# Nanobody mutations against a Helicobacter RecJ OB domain-containing protein

Target, a RecJ OB domain-containing protein from Helicobacter: MLFKAQSLEVFFSPEFLELYAKGEPYGVGNPTPLFEVCAPLKSWRFLGRTGQHIELILEDHTALLVCKWWFCPPKHHIHFCPPNSLCLVGEFDPFDKELKCLEIKL

Starting nanobody, numbered sequentially along the chain: QVQLQESGGGLVQAGGSLRLSCAASGNTFNIDPMGWYRQAPGKEREFVAGITRSGGANYADSVKGRFTISRDNAKNTVYLQMNSLKPEDTAVYYCAVVQLRGGSSSNYNEYWGQGTQVTVSS

In silico complex, binder last:
Amino acid sequence: MLFKAQSLEVFFSPEFLELYAKGEPYGVGNPTPLFEVCAPLKSWRFLGRTGQHIELILEDHTALLVCKWWFCPPKHHIHFCPPNSLCLVGEFDPFDKELKCLEIKL
Amino acid sequence: QVQLQESGGGLVQAGGSLRLSCAASGNTFNIDPMGWYRQAPGKEREFVAGITRSGGANYADSVKGRFTISRDNAKNTVYLQMNSLKPEDTAVYYCAVVQLRGGSSSNYNEYWGQGTQVTVSS
């Protein structure tokens, strides 16, 4: 199920975190929710020994959201142009309060 | 330290299928993303498929609809089911994993397998 975030601060609100935790554990028969997040790209960098992973930092007027794209296909790098907006789809990591990217909406 | 053991490669005729496996052993705490890359002779290593601990998968465009990535979290093993194989799929296939060590973007380990050869004959 895909949820569209209205602003980045949602991921840090107690109300969201409680609702997310009530849905746990996620797995077979209870798939993890997906979130669409659209915001200006503040910065990005390569991670990993050969640059196979990407860290993106999104920023709107409410908050910063760190996004990790593990094993990012290189074809997506052309879209990482600060300060342009990106729309990312991914899973939420409640420990780090980060987005684990799976896809980009163009 | 994590060790990766790849298996399932070999020679197959075009249109055939193979299933690759990669088992992680050792200190396997908190392995989250697992994935497959491939490298053909004279070409750069390219992304094939990746999967998160929760099962979120993504694929290179060249393999979508033909390859399926899956994982068994209890065995710390990732699989690549390769169907409708083409000669262009001939490559060494590498398993890769990321072990998350906690809340910092610099706080992770990455491990690569030694590779397994896949050869698709016409």

All structures and effects described here are computed predictions, and none has been measured in an experiment.

Mutant 1. T52S+N58G is expected to be a weaker binder than the starting nanobody. In CDR2, serine keeps the hydrogen bond that T52 makes to target E91, while glycine gives up the faint contact of N58 with target F71, P73 and L102. Binder L100 also loses its packing against target W70. The cost cannot be assigned to either mutation alone.

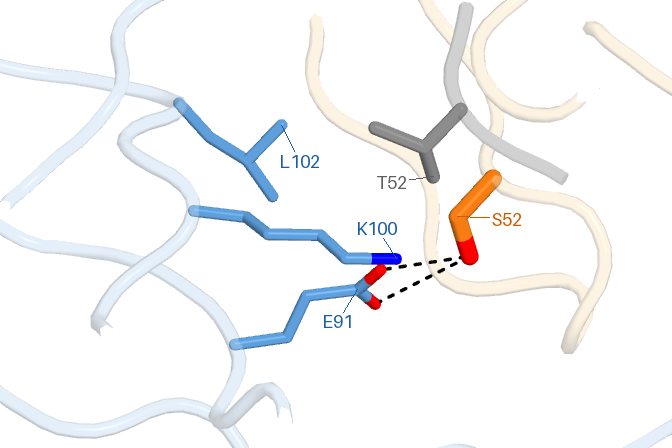
T52S near target E91, K100 and L102, with the old side chain gray, the new one orange and target residues blue. In every panel, a dashed line is a polar contact in that particular model; some don't hold up in repeat predictions, and the text doesn't count them.

Mutant 2. With S105R, predicted affinity falls. The CDR3 serine hydrogen-bonds to target E55. Arginine could in principle pair with that acid, but it finds no stable partner, which suggests that the site suits a short polar group better.

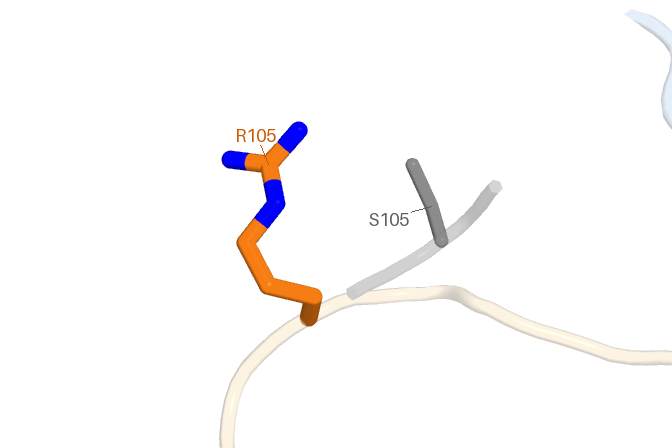
S105R, with the old binder laid onto the new pose and no target residue close enough to be drawn.

Mutant 3. P33R+V98T gives a large predicted loss. In the running best, P33 in CDR1 lies against target W70 and F71, and V98 in CDR3 against target H53 and W70. The mutant has no reliable binding pose. Placing charged and polar groups on this aromatic surface is a plausible cause, though their separate effects are unknown.

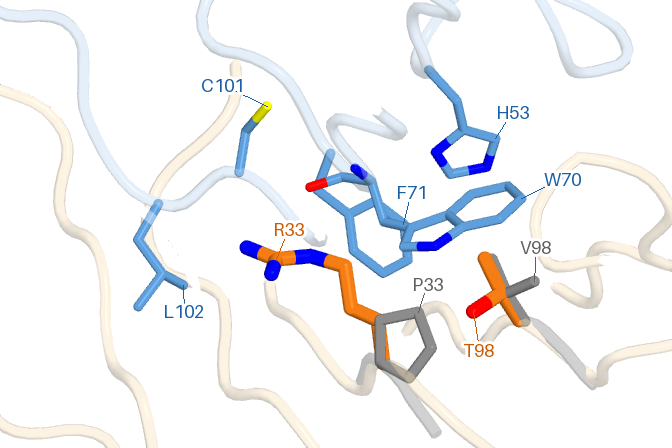
P33R+V98T laid onto the earlier design's pose, near target H53, W70 and F71.

Mutant 4. Predicted binding is weaker with D32S. The CDR1 aspartate forms a salt bridge with target K100, whereas the short, neutral serine makes no lasting contact. The charge pair therefore appears to contribute to the interface.

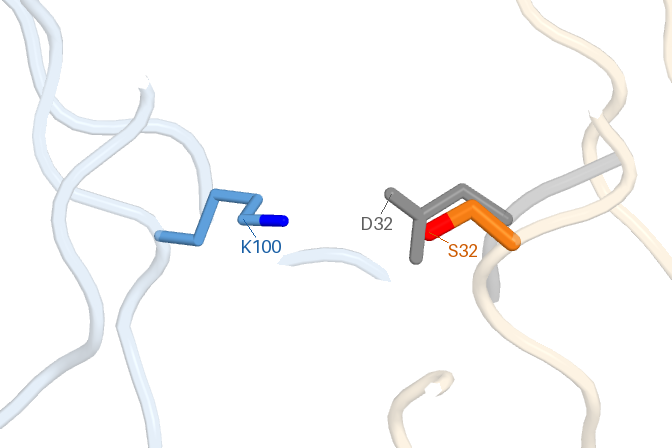
D32S beside target K100.

Mutant 5. For V98Y+S105R, predicted affinity decreases. The tyrosine retains packing against target H53 and W70 and adds a hydrogen bond to H53. The arginine trades the bond to target E55 for contact with target V66 and sits near the like-charged target R45. Binder T52, D61 and A96 also lose their respective contacts with target E91, K75 and F71. Since S105R is unfavorable by itself, the tyrosine need not be at fault.

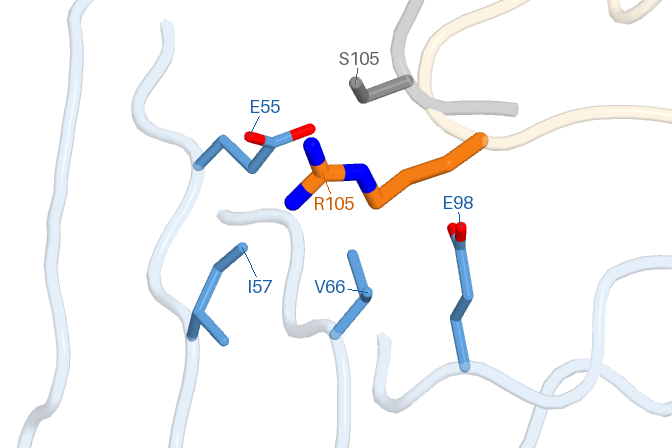
S105R near target E55, I57, V66 and E98, with the old binder laid onto the new pose.

Mutant 6. N58T+A96V yields a predicted gain and becomes the running best. In CDR2, threonine packs against target P73, which asparagine only grazes. In CDR3, valine meets target F71 just as alanine does. The gain comes although binder V98, L100 and E110 lose packing with target H53, W70 and G48, respectively. The closer fit to P73 may help, but this pair does not separate the mutations.

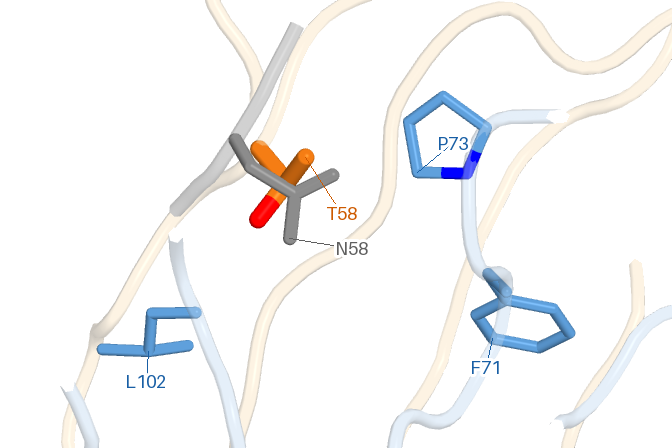
N58T near target F71, P73 and L102.

Mutant 7. Predicted affinity falls sharply with E110Y. In the running best, this CDR3 glutamate hydrogen-bonds to target Q52 and H53. With tyrosine, the complex cannot be modelled with confidence. A bulky neutral ring probably cannot replace the carboxylate at this polar site.

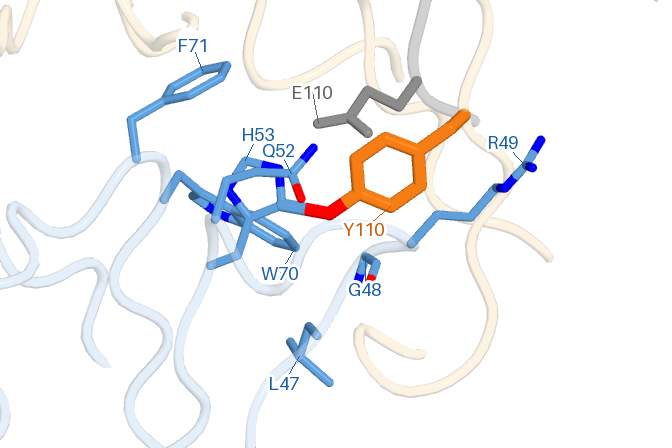
E110Y among target G48, R49, Q52, H53 and W70.

Mutant 8. P33F leaves predicted affinity essentially unchanged and is not retained. Like proline, phenylalanine rests on target W70 and F71. Binder S104 and Y108 gain packing with target F95 and H53, while binder Y37 loses it with target Q52. The position seems to accept nonpolar rings of quite different sizes.

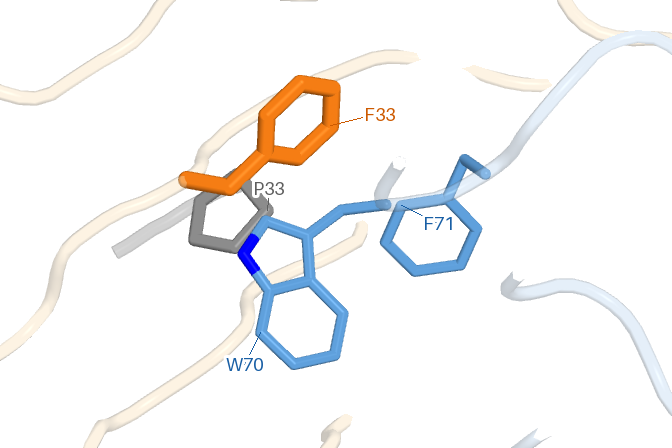
P33F against target W70 and F71.

Mutant 9. G35D is expected to be a much weaker binder. This CDR1 glycine lies just within reach of target F71, and the mutant adopts no dependable pose. Glycine likely leaves room for the target's ring, room that aspartate would fill with a poorly solvated charge.

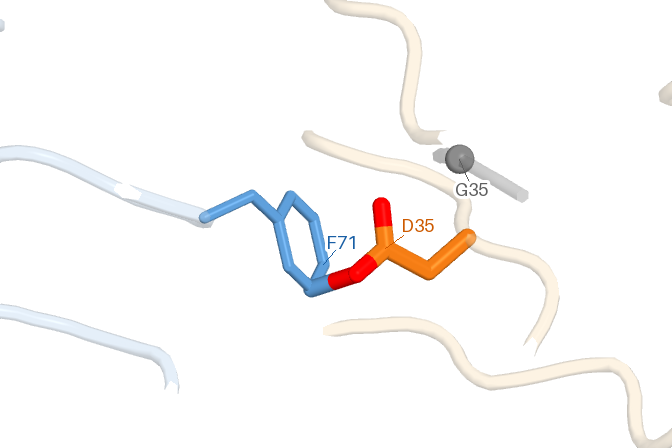
G35D beside target F71.

Mutant 10. M34L+G102M produces a large predicted loss. Before and after mutation, position 34 in CDR1 only brushes target F71, and position 102 in CDR3 only brushes target F95. Binder Y108 loses packing with target G48. These small contact changes do not explain the size of the effect, although altered loop conformations might.

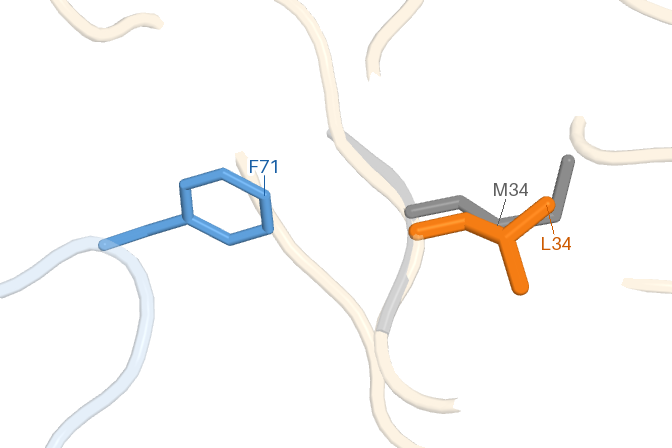
M34L near target F71.

Mutant 11. With T58A, predicted binding stays about the same, and the running best keeps threonine. Alanine gives up the packing against target P73 and makes only glancing contact with target L102. The P73 contact at this position thus seems dispensable, which weakens it as an explanation for mutant 6.

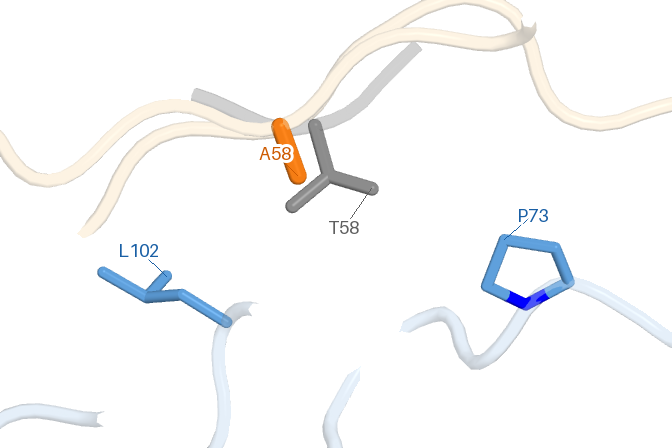
T58A near target P73 and L102.

Mutant 12. Predicted affinity rises with L100F, which joins the running best. The CDR3 leucine scarcely reaches target W70, while phenylalanine packs against it, probably because a broad ring matches the flat indole better. Further along the loop, binder S104 gains packing with target F95, and binder S106 gains a hydrogen bond to target K68.

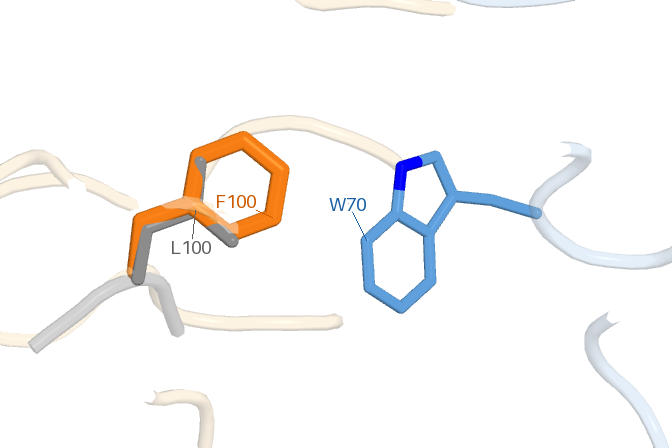
L100F against target W70.

Mutant 13. S106K has no appreciable effect on predicted affinity and is not carried forward. In CDR3, the serine's hydrogen bond to target K68 gives way to salt bridges with target D96 and E98. The new charge pairs may merely offset the lost bond and the cost of desolvating a flexible lysine.

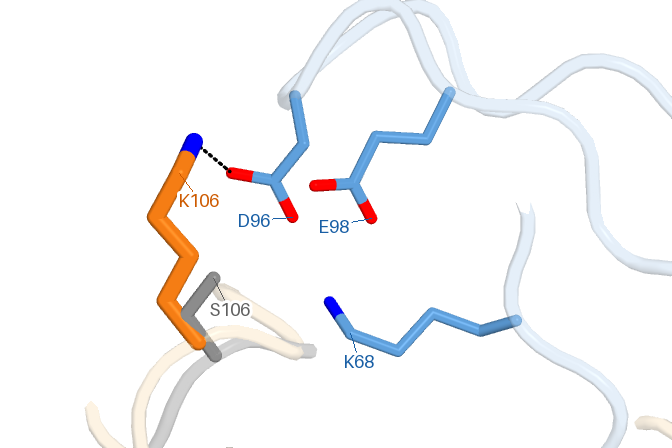
S106K near target K68, D96 and E98.

Mutant 14. Predicted binding is far weaker for V98F+F100R. Both original CDR3 residues pack on target W70, and neither replacement does. F98 lies against target G48 and H53, and R100 forms a salt bridge with target D96. The pose shifts, and binder E110 gains a salt bridge and a backbone hydrogen bond with target R49. However, binder F47 loses packing with target P73, as does binder T52 with target E91 and K100. The added charge pairs apparently cannot compensate for the lost packing.

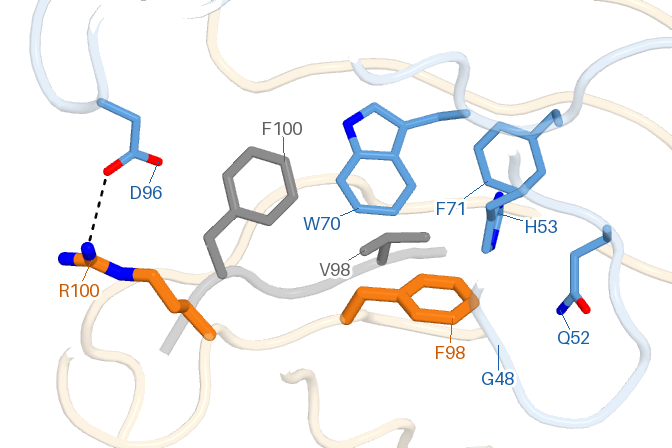
V98F+F100R near target G48, H53, W70 and D96.

Mutant 15. S106E is expected to bind about as well as the running best, so serine stays. Glutamate turns the hydrogen bond with target K68 into a salt bridge but approaches the acidic target E55 and E98. Attraction and repulsion may cancel. As with lysine, adding a charge to this mixed patch brings no predicted advantage.

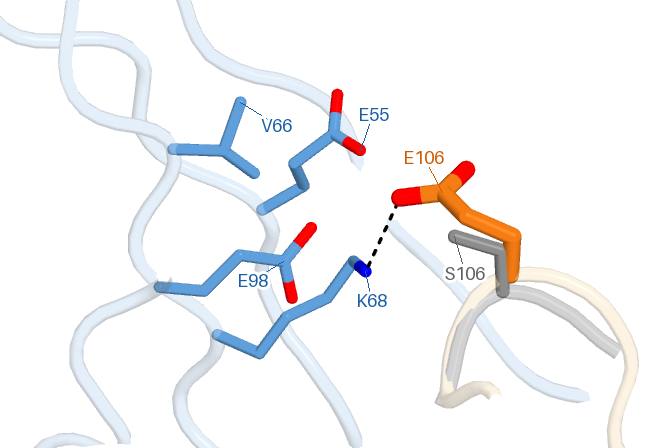
S106E near target E55, K68 and E98.

Mutant 16. With V96A, predicted affinity increases, and this return to the starting residue enters the running best. Both side chains pack against target F71, but with alanine, binder E110 regains packing with target G48 and a hydrogen bond to the backbone of target R49. The smaller residue may let CDR3 settle more closely. This points to N58T as the useful part of mutant 6, although the comparison is indirect because F100 is now present.

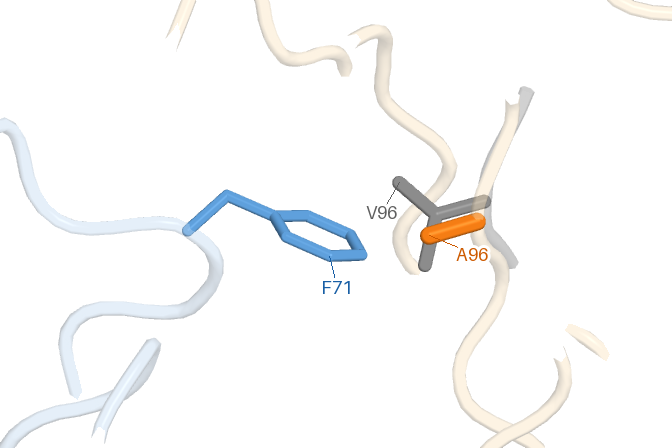
V96A against target F71.

Mutant 17. Y108F makes little difference to predicted binding and is not adopted. The CDR3 tyrosine packs on target W70 and hydrogen-bonds to the backbone of target G48. Phenylalanine lacks that bond but packs against target L47, G48 and W70. The ring appears to matter more than the hydroxyl.

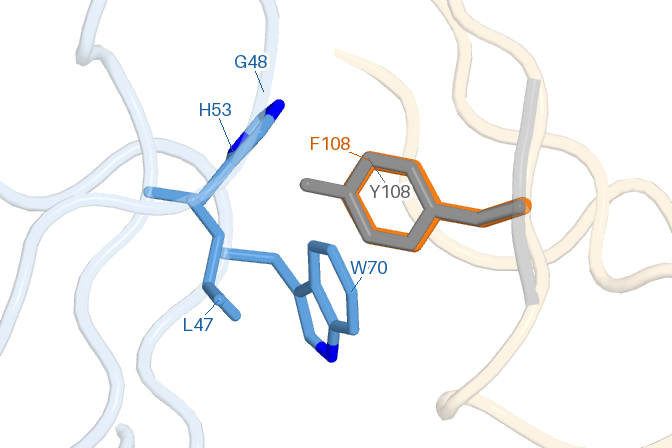
Y108F near target L47, G48, H53 and W70.

Mutant 18. G56V causes a steep decrease in predicted affinity. The backbone of this CDR2 glycine hydrogen-bonds to target E91, and valine replaces that bond with packing against target L102. Binder T52 also loses packing with target E91 and K100, and binder S54 with target T32. A branched side chain probably distorts the turn that holds these residues against the target.

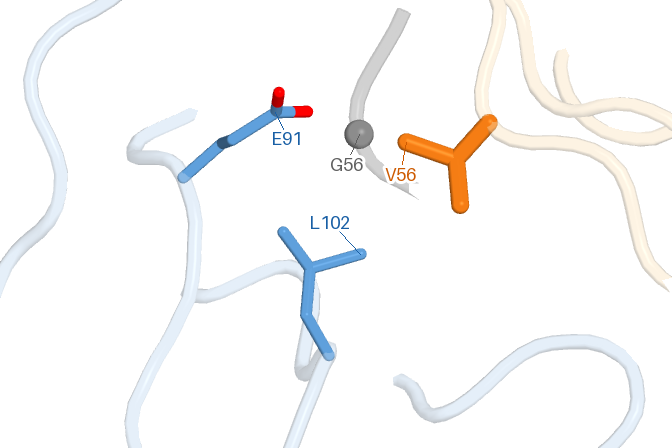
G56V near target E91 and L102.

The best design overall is mutant 16, which differs from the starting nanobody by N58T+L100F. It has a confidently modelled interface and is expected to be a much stronger binder than the start.

Final nanobody: QVQLQESGGGLVQAGGSLRLSCAASGNTFNIDPMGWYRQAPGKEREFVAGITRSGGATYADSVKGRFTISRDNAKNTVYLQMNSLKPEDTAVYYCAVVQFRGGSSSNYNEYWGQGTQVTVSS

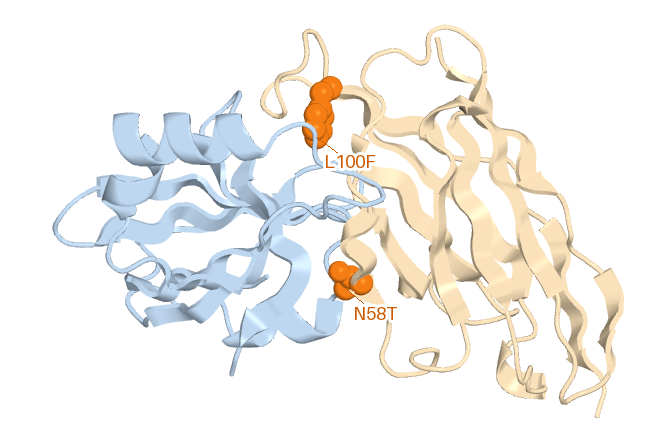
The final complex, with the target pale blue, the binder pale orange and the side chains that differ from the start as orange spheres.

The predictions favor a binder that covers target W70 and F71 with nonpolar side chains. Binder P33, Y37, F47, A96, V98, F100 and Y108 provide that cover. Position 100 does better with phenylalanine than leucine, position 96 does better with alanine than valine, and positions 33 and 108 tolerate phenylalanine.

Around this core, the models favor an acid at binder position 32 for target K100, and glutamate at 110 for target H53 and the backbone of target R49. In CDR2, binder T52, S54 and the G56 backbone hydrogen-bond to target E91, and threonine or alanine serves at 58. Binder S105 supplies a small polar group for target K68, D96 and E98, while binder D61 pairs with target K75.

The changes to avoid, by these predictions, are aspartate at binder G35, a branched residue at G56, arginine at 105 and tyrosine at 110. Paired mutations that replace nonpolar contacts with target W70 by charged ones also fare poorly, as does M34L+G102M. Extra salt bridges at binder position 106 offer no predicted gain.